# A nanobody against a Mammaliicoccus lasso peptide biosynthesis protein

The surface this nanobody covers is a largely hydrophobic stretch of beta strands, bordered by loops and helices, on a lasso peptide biosynthesis protein from Mammaliicoccus. Binding has not been measured, and every structure and outcome here is a computed prediction.

Target sequence: MKILYKLIITLAYYFVDYLLKKHTVNQTIDIVNKNKIRPFKNTDKYIEALEETAYKFEKKDMVCLHKALATFLLIKNKEQLTFNIGLSKYNFESHSWITENGLVITDNHEYVKDKYIVIKEVHH

Starting nanobody: QLQLVESGGGLVQAGGSMRLSCAASGSISFAFDGWHRQAPGKQRELVAAIAFDESVWDDSVKGRFTISRDNTKNTVYLQMNSLKVEDTAVYYCARADGGIGGRQYWGQGTQVTVSS

The predicted pose of the binder on its target:
Amino acid sequence: MKILYKLIITLAYYFVDYLLKKHTVNQTIDIVNKNKIRPFKNTDKYIEALEETAYKFEKKDMVCLHKALATFLLIKNKEQLTFNIGLSKYNFESHSWITENGLVITDNHEYVKDKYIVIKEVHH
Amino acid sequence: QLQLVESGGGLVQAGGSMRLSCAASGSISFAFDGWHRQAPGKQRELVAAIAFDESVWDDSVKGRFTISRDNTKNTVYLQMNSLKVEDTAVYYCARADGGIGGRQYWGQGTQVTVSS
Repeated sequence: MKILYKLIITLAYYFVDYLLKKHTVNQTIDIVNKNKIRPFKNTDKYIEALEETAYKFEKKDMVCLHKALATFLLIKNKEQLTFNIGLSKYNFESHSWITENGLVITDNHEYVKDKYIVIKEVHH
Repeated sequence: QLQLVESGGGLVQAGGSMRLSCAASGSISFAFDGWHRQAPGKQRELVAAIAFDESVWDDSVKGRFTISRDNTKNTVYLQMNSLKVEDTAVYYCARADGGIGGRQYWGQGTQVTVSS
């Protein structure tokens, strides 16, 4: 099961990377949000596999934006799932993450909430 | 490597106006642009940012400062109105590339001094 999660997440990373190369960031968010086939309902198992998969992609210039968009693509969630882009209050670093009912699930929640101002939100 | 060059700073009377400019020397895909400032003895703080046609403001300057971007000149502006002595700081323009993991570029800074 975890191996299948990792395989699907890997394919989603490459698909998101392809979209980002062919489209603007806004267009890519729209395409990902319109996806109707979302295989993952168990957020906790997904996040476990995501963190292991994301570590492998650090060397391939696949960054927080890929991680957030892949998650936005793949999770079927009845609760409010939100894609976020934020800017640091202090050093102008940008970051992307997913919240589920206001809780950051792709990063440490307190770290993200303390460091970043949200500049874009897109809801499922 | 992208270079950012600020201009337009200097001395201004309280209640006055000043426009800062930030010219970028590189080709741009998607980028987030903004201004930070640092007053003596204080932590650097975000003043204004622009991305995806949406503006972000520090609350202390909202309504007095306006950020804008001219993509044909690859230049970002900060229009500062109703200036107060507490706006005295070094102002830095910054750019973050949203498509490459938040790599940051900073200008050298321009001094803004507001006298009463």

Numbering is sequential along each chain and follows no antibody scheme. In the starting complex, target F92 is surrounded by the binder's F32 from CDR1, A94, A96 and Q104 from CDR3, and framework residues H36, L46 and W106. Binder F32 also reaches target I85, L87, S94 and I119. From CDR2, V56 rests on target I119, while F52 spans target V25, N26, I85 and K120. Binder F30 also meets V25, on a target helix.

Each variant is built on, and compared with, the best design so far, called the current lead.

## Around target F92 and the neighbouring strands

The double swap E54D/G102A ranks lower than the starting design. Originally, binder E54 in CDR2 grazes target I119 and K120, and G102 in CDR3 grazes target S94. With the acid shortened and a methyl group added, the nanobody cannot be placed reliably, so contacts offer no explanation.

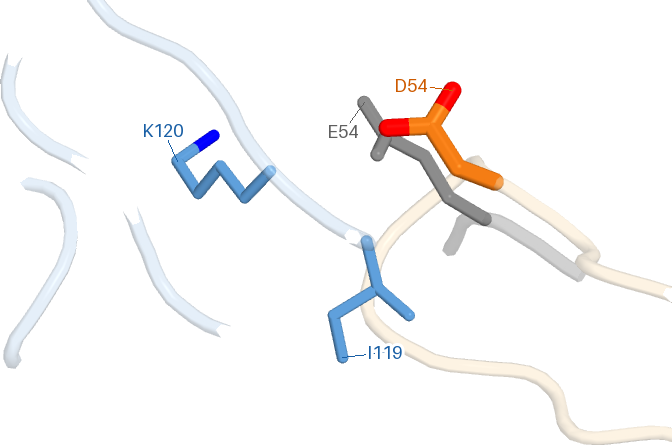
Binder swap E54D beside target I119 and K120, with the old side chain gray, the new one orange and target residues blue. Only one of the repeated predictions is pictured each time, with dashes for its possible hydrogen bonds; a bond that most other predictions lack is treated as absent in the text.

D33M/Q104T leaves the ranking about where it was. Binder position 33 only brushes target F92, as aspartate or as methionine. At 104, threonine keeps glutamine's packing against F92 and adds a hydrogen bond to its backbone, but gives up target E93. These changes may offset each other.

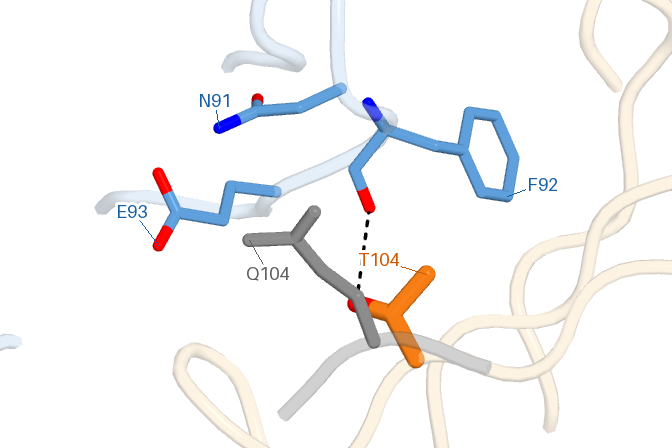
Binder swap Q104T with target N91, F92 and E93.

G34M/A94W ranks far lower. Binder G34 lies at the edge of target F92 and A94 packs against it, whereas the variant has no dependable pose. A likely reading is that these small residues leave room for the target's ring, although the pair does not show which enlargement is responsible.

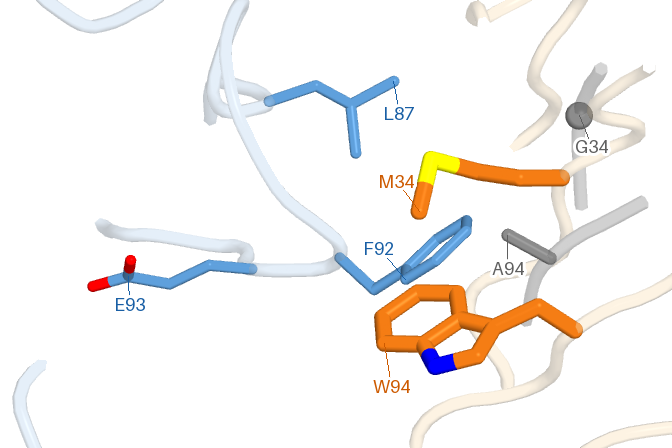
Binder swaps A94W and G34M with target L87, F92 and E93.

Q104V ranks higher and becomes the current lead. The binder's glutamine lay against target F92 and E93, and valine keeps only F92. A compact, nonpolar side chain plausibly suits the aromatic ring better than a flexible amide. The earlier threonine has a similar shape but is more polar, and it came with another swap.

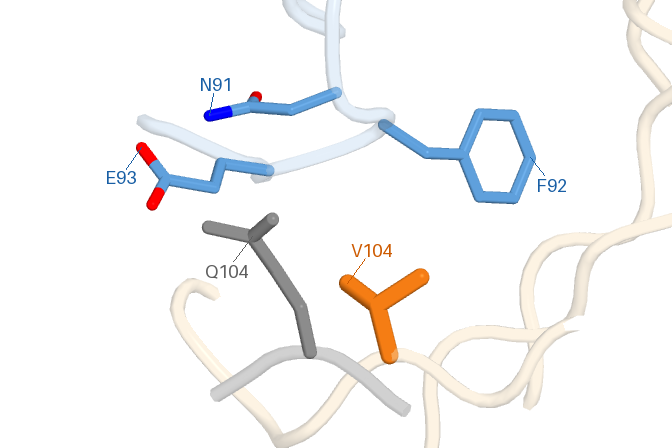
Binder swap Q104V with target N91, F92 and E93.

With D33N, the ranking holds steady, and the swap is not kept. Binder residue 33 loses its charge but remains marginal to target F92. Elsewhere, binder H36 gains a hydrogen bond to the backbone of target K89 and packing against Y90, to no evident benefit.

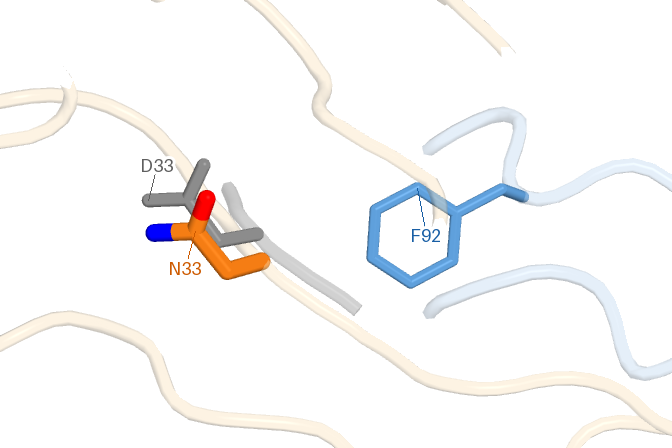
Binder swap D33N beside target F92.

R95S also ranks about level with the current lead. Arginine and serine alike hardly reach target F92 from this CDR3 position, which may be why the binder tolerates so large a change in size and charge.

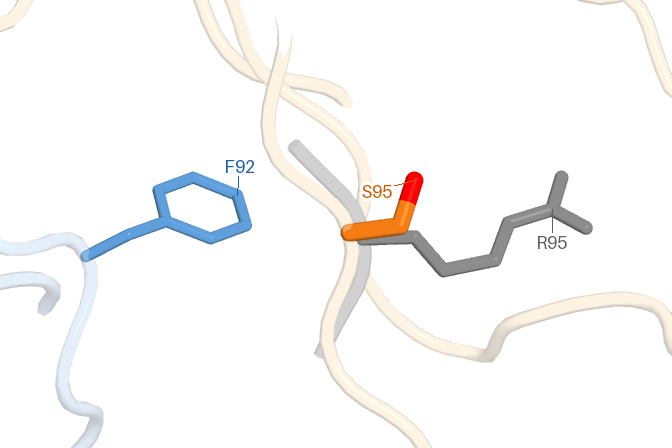
Binder swap R95S beside target F92.

## CDR2 against target I117 and I119

V56Y makes no real difference to the ranking. The binder's valine rests on target I119, while the longer tyrosine rests on I117 instead. Exchanging one hydrophobic partner for another appears to be an even trade.

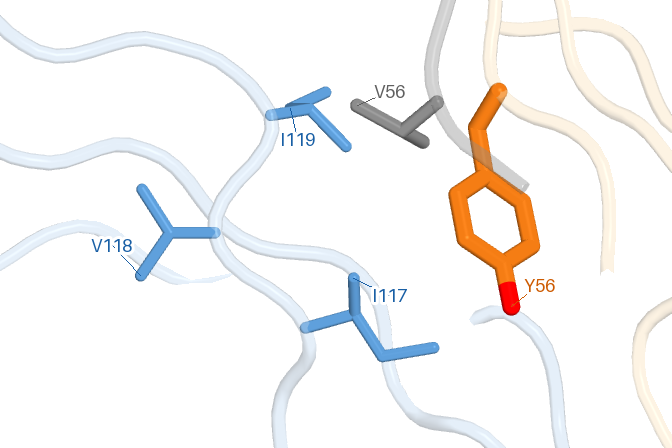
Binder swap V56Y with target I117, V118 and I119.

V56I likewise comes out about even. Isoleucine adds a carbon and preserves the contact with target I119. Binder position 56 seems to accept several side chains with nonpolar surface without rewarding extra size, and valine stays.

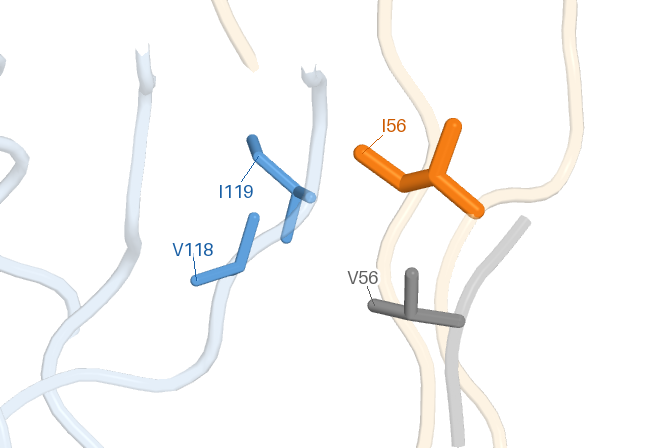
Binder swap V56I with target V118 and I119.

## CDR3, from target F92 to the V63 loop

A94K sends the design far lower in the ranking. The binder's alanine sat against target F92, and with lysine no reliable pose emerges. Together with the variant containing A94W, this suggests a tight space, where a long side chain fits poorly and a buried charge would add to the cost.

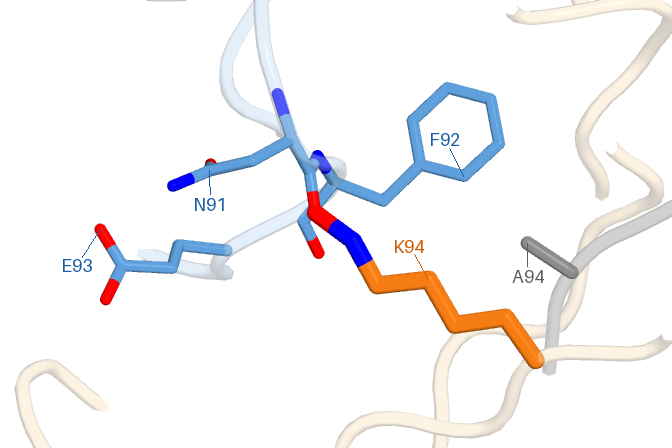
Binder swap A94K with target N91, F92 and E93.

G102K ranks higher and joins Q104V in the current lead. Where the binder's glycine only skimmed target S94, lysine packs against target V63, as its long hydrocarbon stem allows. Binder F30 gains target I85 and binder W57 gains target I117, while binder I100 leaves target L65, S94 and H95. The benefit may come from this redistribution as much as from the lysine's own contact.

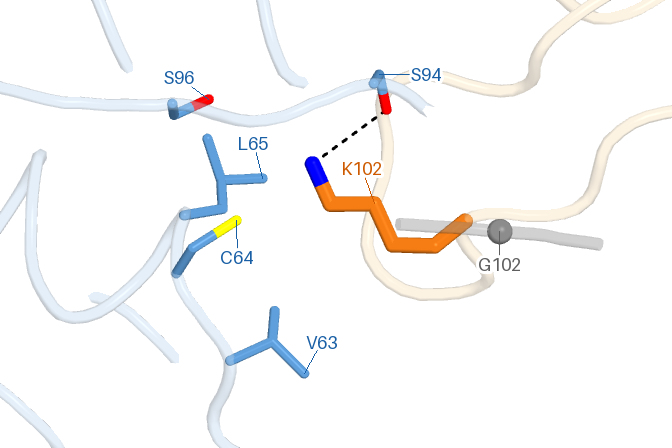
Binder swap G102K with target V63, C64, L65, S94 and S96.

## CDR2 near target N26 and K120

F52Y/A96Q ranks lower than the current lead. Binder F52 packed against target N26 and K120; tyrosine instead lies against V25 and N26, hydrogen bonding to the latter. At binder position 96, glutamine trades alanine's contact with target F92 for packing and hydrogen bonds at target S94.

Binder D53 also gains a hydrogen bond and packing at target N26, and binder W57 reaches target I119, but binder F30 loses target V25 and I85. The new polar contacts may not repay the lost hydrophobic packing, though neither swap can be blamed alone.

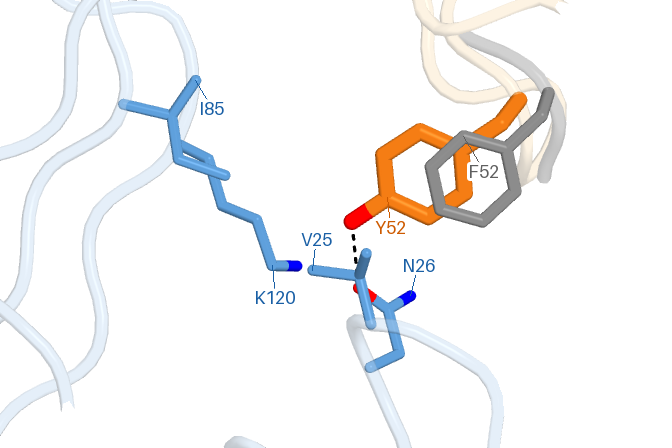
Binder swap F52Y with target V25, N26, I85 and K120, the old binder laid onto the new pose.

Taken alone, E54D ranks lower. Neither glutamate nor aspartate at this binder position holds a steady contact with the target, so the contacts do not explain the result. It does suggest that E54D could have contributed to the earlier drop with G102A.

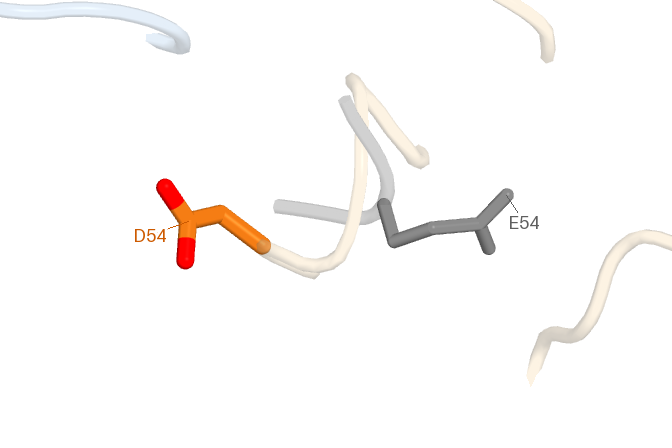
Binder swap E54D, the old binder laid onto the new pose, with no target residue near enough to draw.

A51D moves the design lower as well. The binder's alanine just reaches target I119, and aspartate just reaches K120, without forming a salt bridge. Binder F52, D53 and W57 gain packing on target V25, N26 and I119 respectively, but binder F30 loses target I85 and binder L46 loses target K89. An opposite charge nearby is apparently not enough to help.

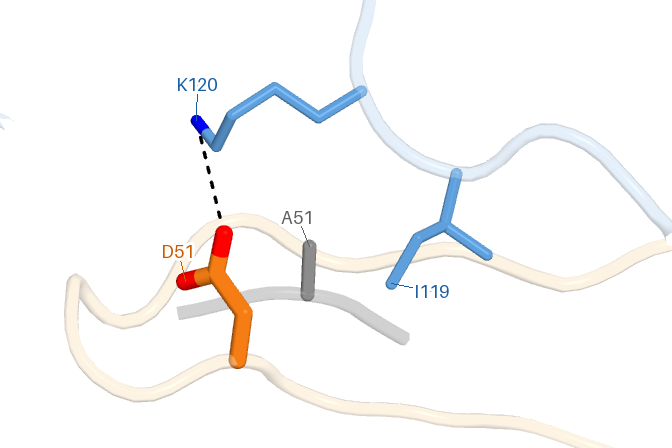
Binder swap A51D with target I119 and K120.

With A51R, the design ranks far lower. Arginine brings a positive charge close to target K120, binder D53 loses its salt bridge to that lysine, and binder F52 comes away from target N26 and K120. Gains elsewhere, including a hydrogen bond from binder H36 to the backbone of target F92, do not compensate. Since both charges fare worse than alanine, position 51 probably prefers a small neutral residue, with repulsion adding to arginine's penalty.

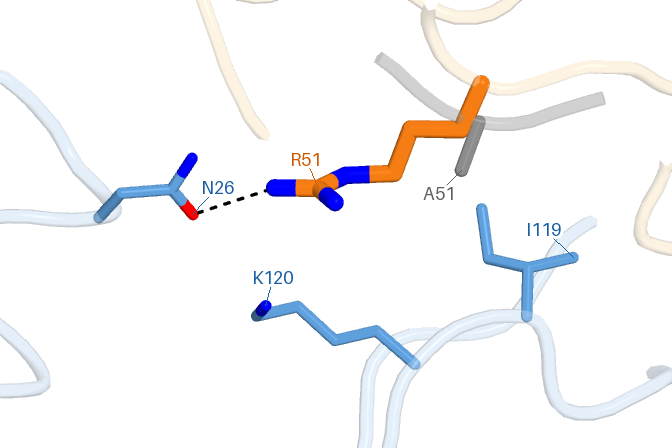
Binder swap A51R with target N26, I119 and K120.

## CDR1 and CDR3 where the target's helices meet its strands

The pair F30W/I100L ranks far lower. Binder W30 retains phenylalanine's partners, target V25 and I85, but L100 gives up isoleucine's packing on target L20 and only grazes V63. Binder V56 gains target I119, while the salt bridge from binder D53 to target K120 and the contact of binder W57 with target I117 disappear. The larger ring or the altered branching may disturb the wider fit, and this variant cannot separate them.

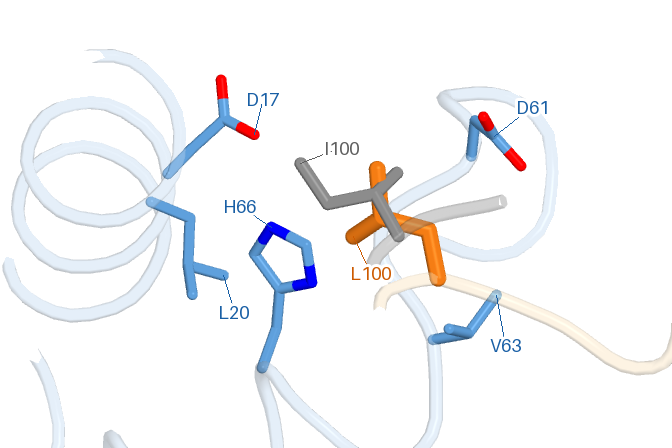
Binder swap I100L with target D17, L20, D61, V63 and H66.

F32I/G99L ranks higher, and both swaps enter the current lead. The smaller binder I32 keeps target L87 and I119 but releases I85. Binder L99 lightly touches target L20, V63 and L65, where glycine lightly touched V25 and L65.

The pose also shifts, bringing binder V56, W57 and I100 against target I119, K89 and D61 respectively. Binder Q43 and W106 let go of target Y90 and N91, and binder D53 loses its salt bridge to target K120, so that bridge is evidently dispensable. The new seating may account for the gain, but neither swap can claim it alone.

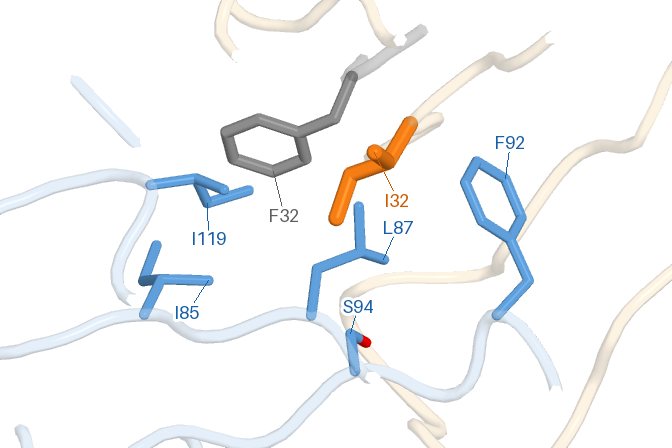
Binder swap F32I with target I85, L87, F92, S94 and I119.

F30N places lower in the ranking. Binder F30 now spans target V25, L65 and I85, whereas asparagine keeps only V25 and hydrogen bonds to its backbone. Binder W106 regains target N91, but binder W57 leaves target K89 and binder D97 loses a backbone hydrogen bond to target S94. A small amide seems a poor substitute for a ring across this hydrophobic patch.

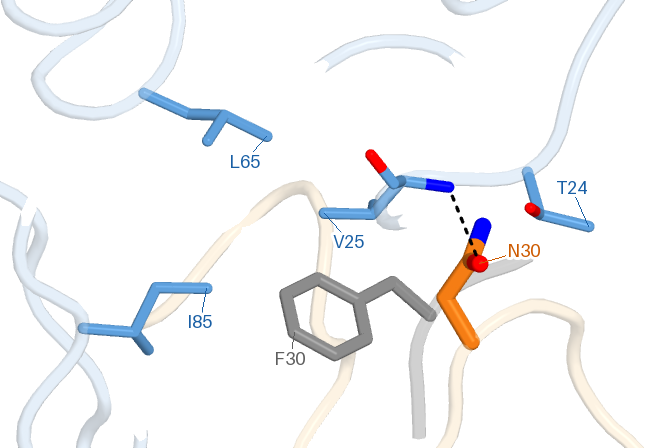
Binder swap F30N with target T24, V25, L65 and I85.

## Along the target strand from F92 to S94

A96V ranks about the same as the current lead and is not carried forward. Valine extends the binder's packing from target F92 to E93 and S94, while binder D97 loses its backbone hydrogen bond to S94. The gain and loss may cancel.

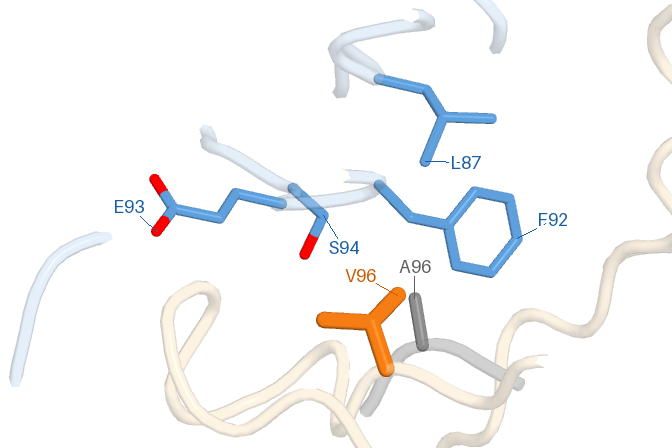
Binder swap A96V with target L87, F92, E93 and S94.

G34R ranks far lower. The binder's glycine makes only a glancing contact with target F92, yet arginine leaves the nanobody without a trustworthy pose. As with G34M/A94W, crowding is a reasonable inference: a residue that touches little may matter for the space it leaves.

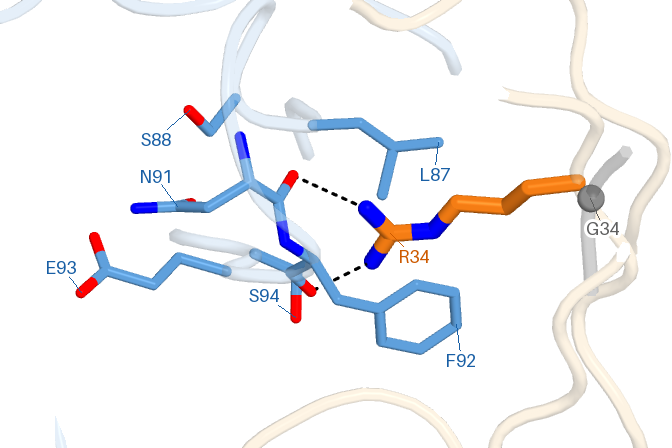
Binder swap G34R with target L87, S88, N91, F92, E93 and S94.

## The whole interface

The best design overall carries F32I/G99L/G102K/Q104V. It ranks far higher than the start, and its interface is predicted with confidence.

Final nanobody: QLQLVESGGGLVQAGGSMRLSCAASGSISFAIDGWHRQAPGKQRELVAAIAFDESVWDDSVKGRFTISRDNTKNTVYLQMNSLKVEDTAVYYCARADGLIGKRVYWGQGTQVTVSS

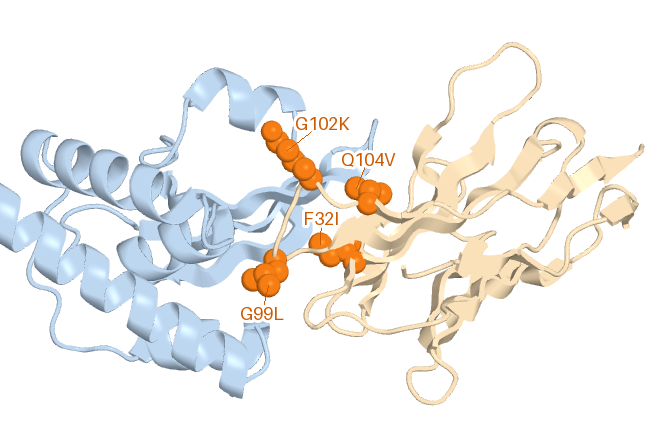
The whole final complex, with the target pale blue, the binder pale orange and side chains that differ from the start as orange spheres.

The predictions favor a binder that encloses target F92 without crowding it. Binder H36, L46, A49, A94, A96, V104 and W106 form that enclosure, with a compact nonpolar side chain preferred at 104, glycine at 34 and alanine at 94. Position 96 accepts alanine or valine. Alongside, binder D97 and G101 make backbone hydrogen bonds with target S94. Lysine is favored over glycine at binder position 102, and in the final pose it lies against target E93, as does binder V104.

Around this centre, the predictions favor hydrophobic cover: binder F30 across target V25, L65 and I85, and binder I32, introduced together with L99, against target L87 and I119. In CDR2, F52 covers target N26, I85 and K120, W57 covers target K89 and I117, and the more tolerant position 56 rests on target I119.

The swaps to avoid, on these predictions, are bulky residues at binder positions 34 and 94, either charge at 51 (especially a positive one near target K120), a small polar residue at 30, and the shorter acid at 54. Added hydrogen bonds do not by themselves lift a design on this surface, particularly when they come at the expense of hydrophobic packing.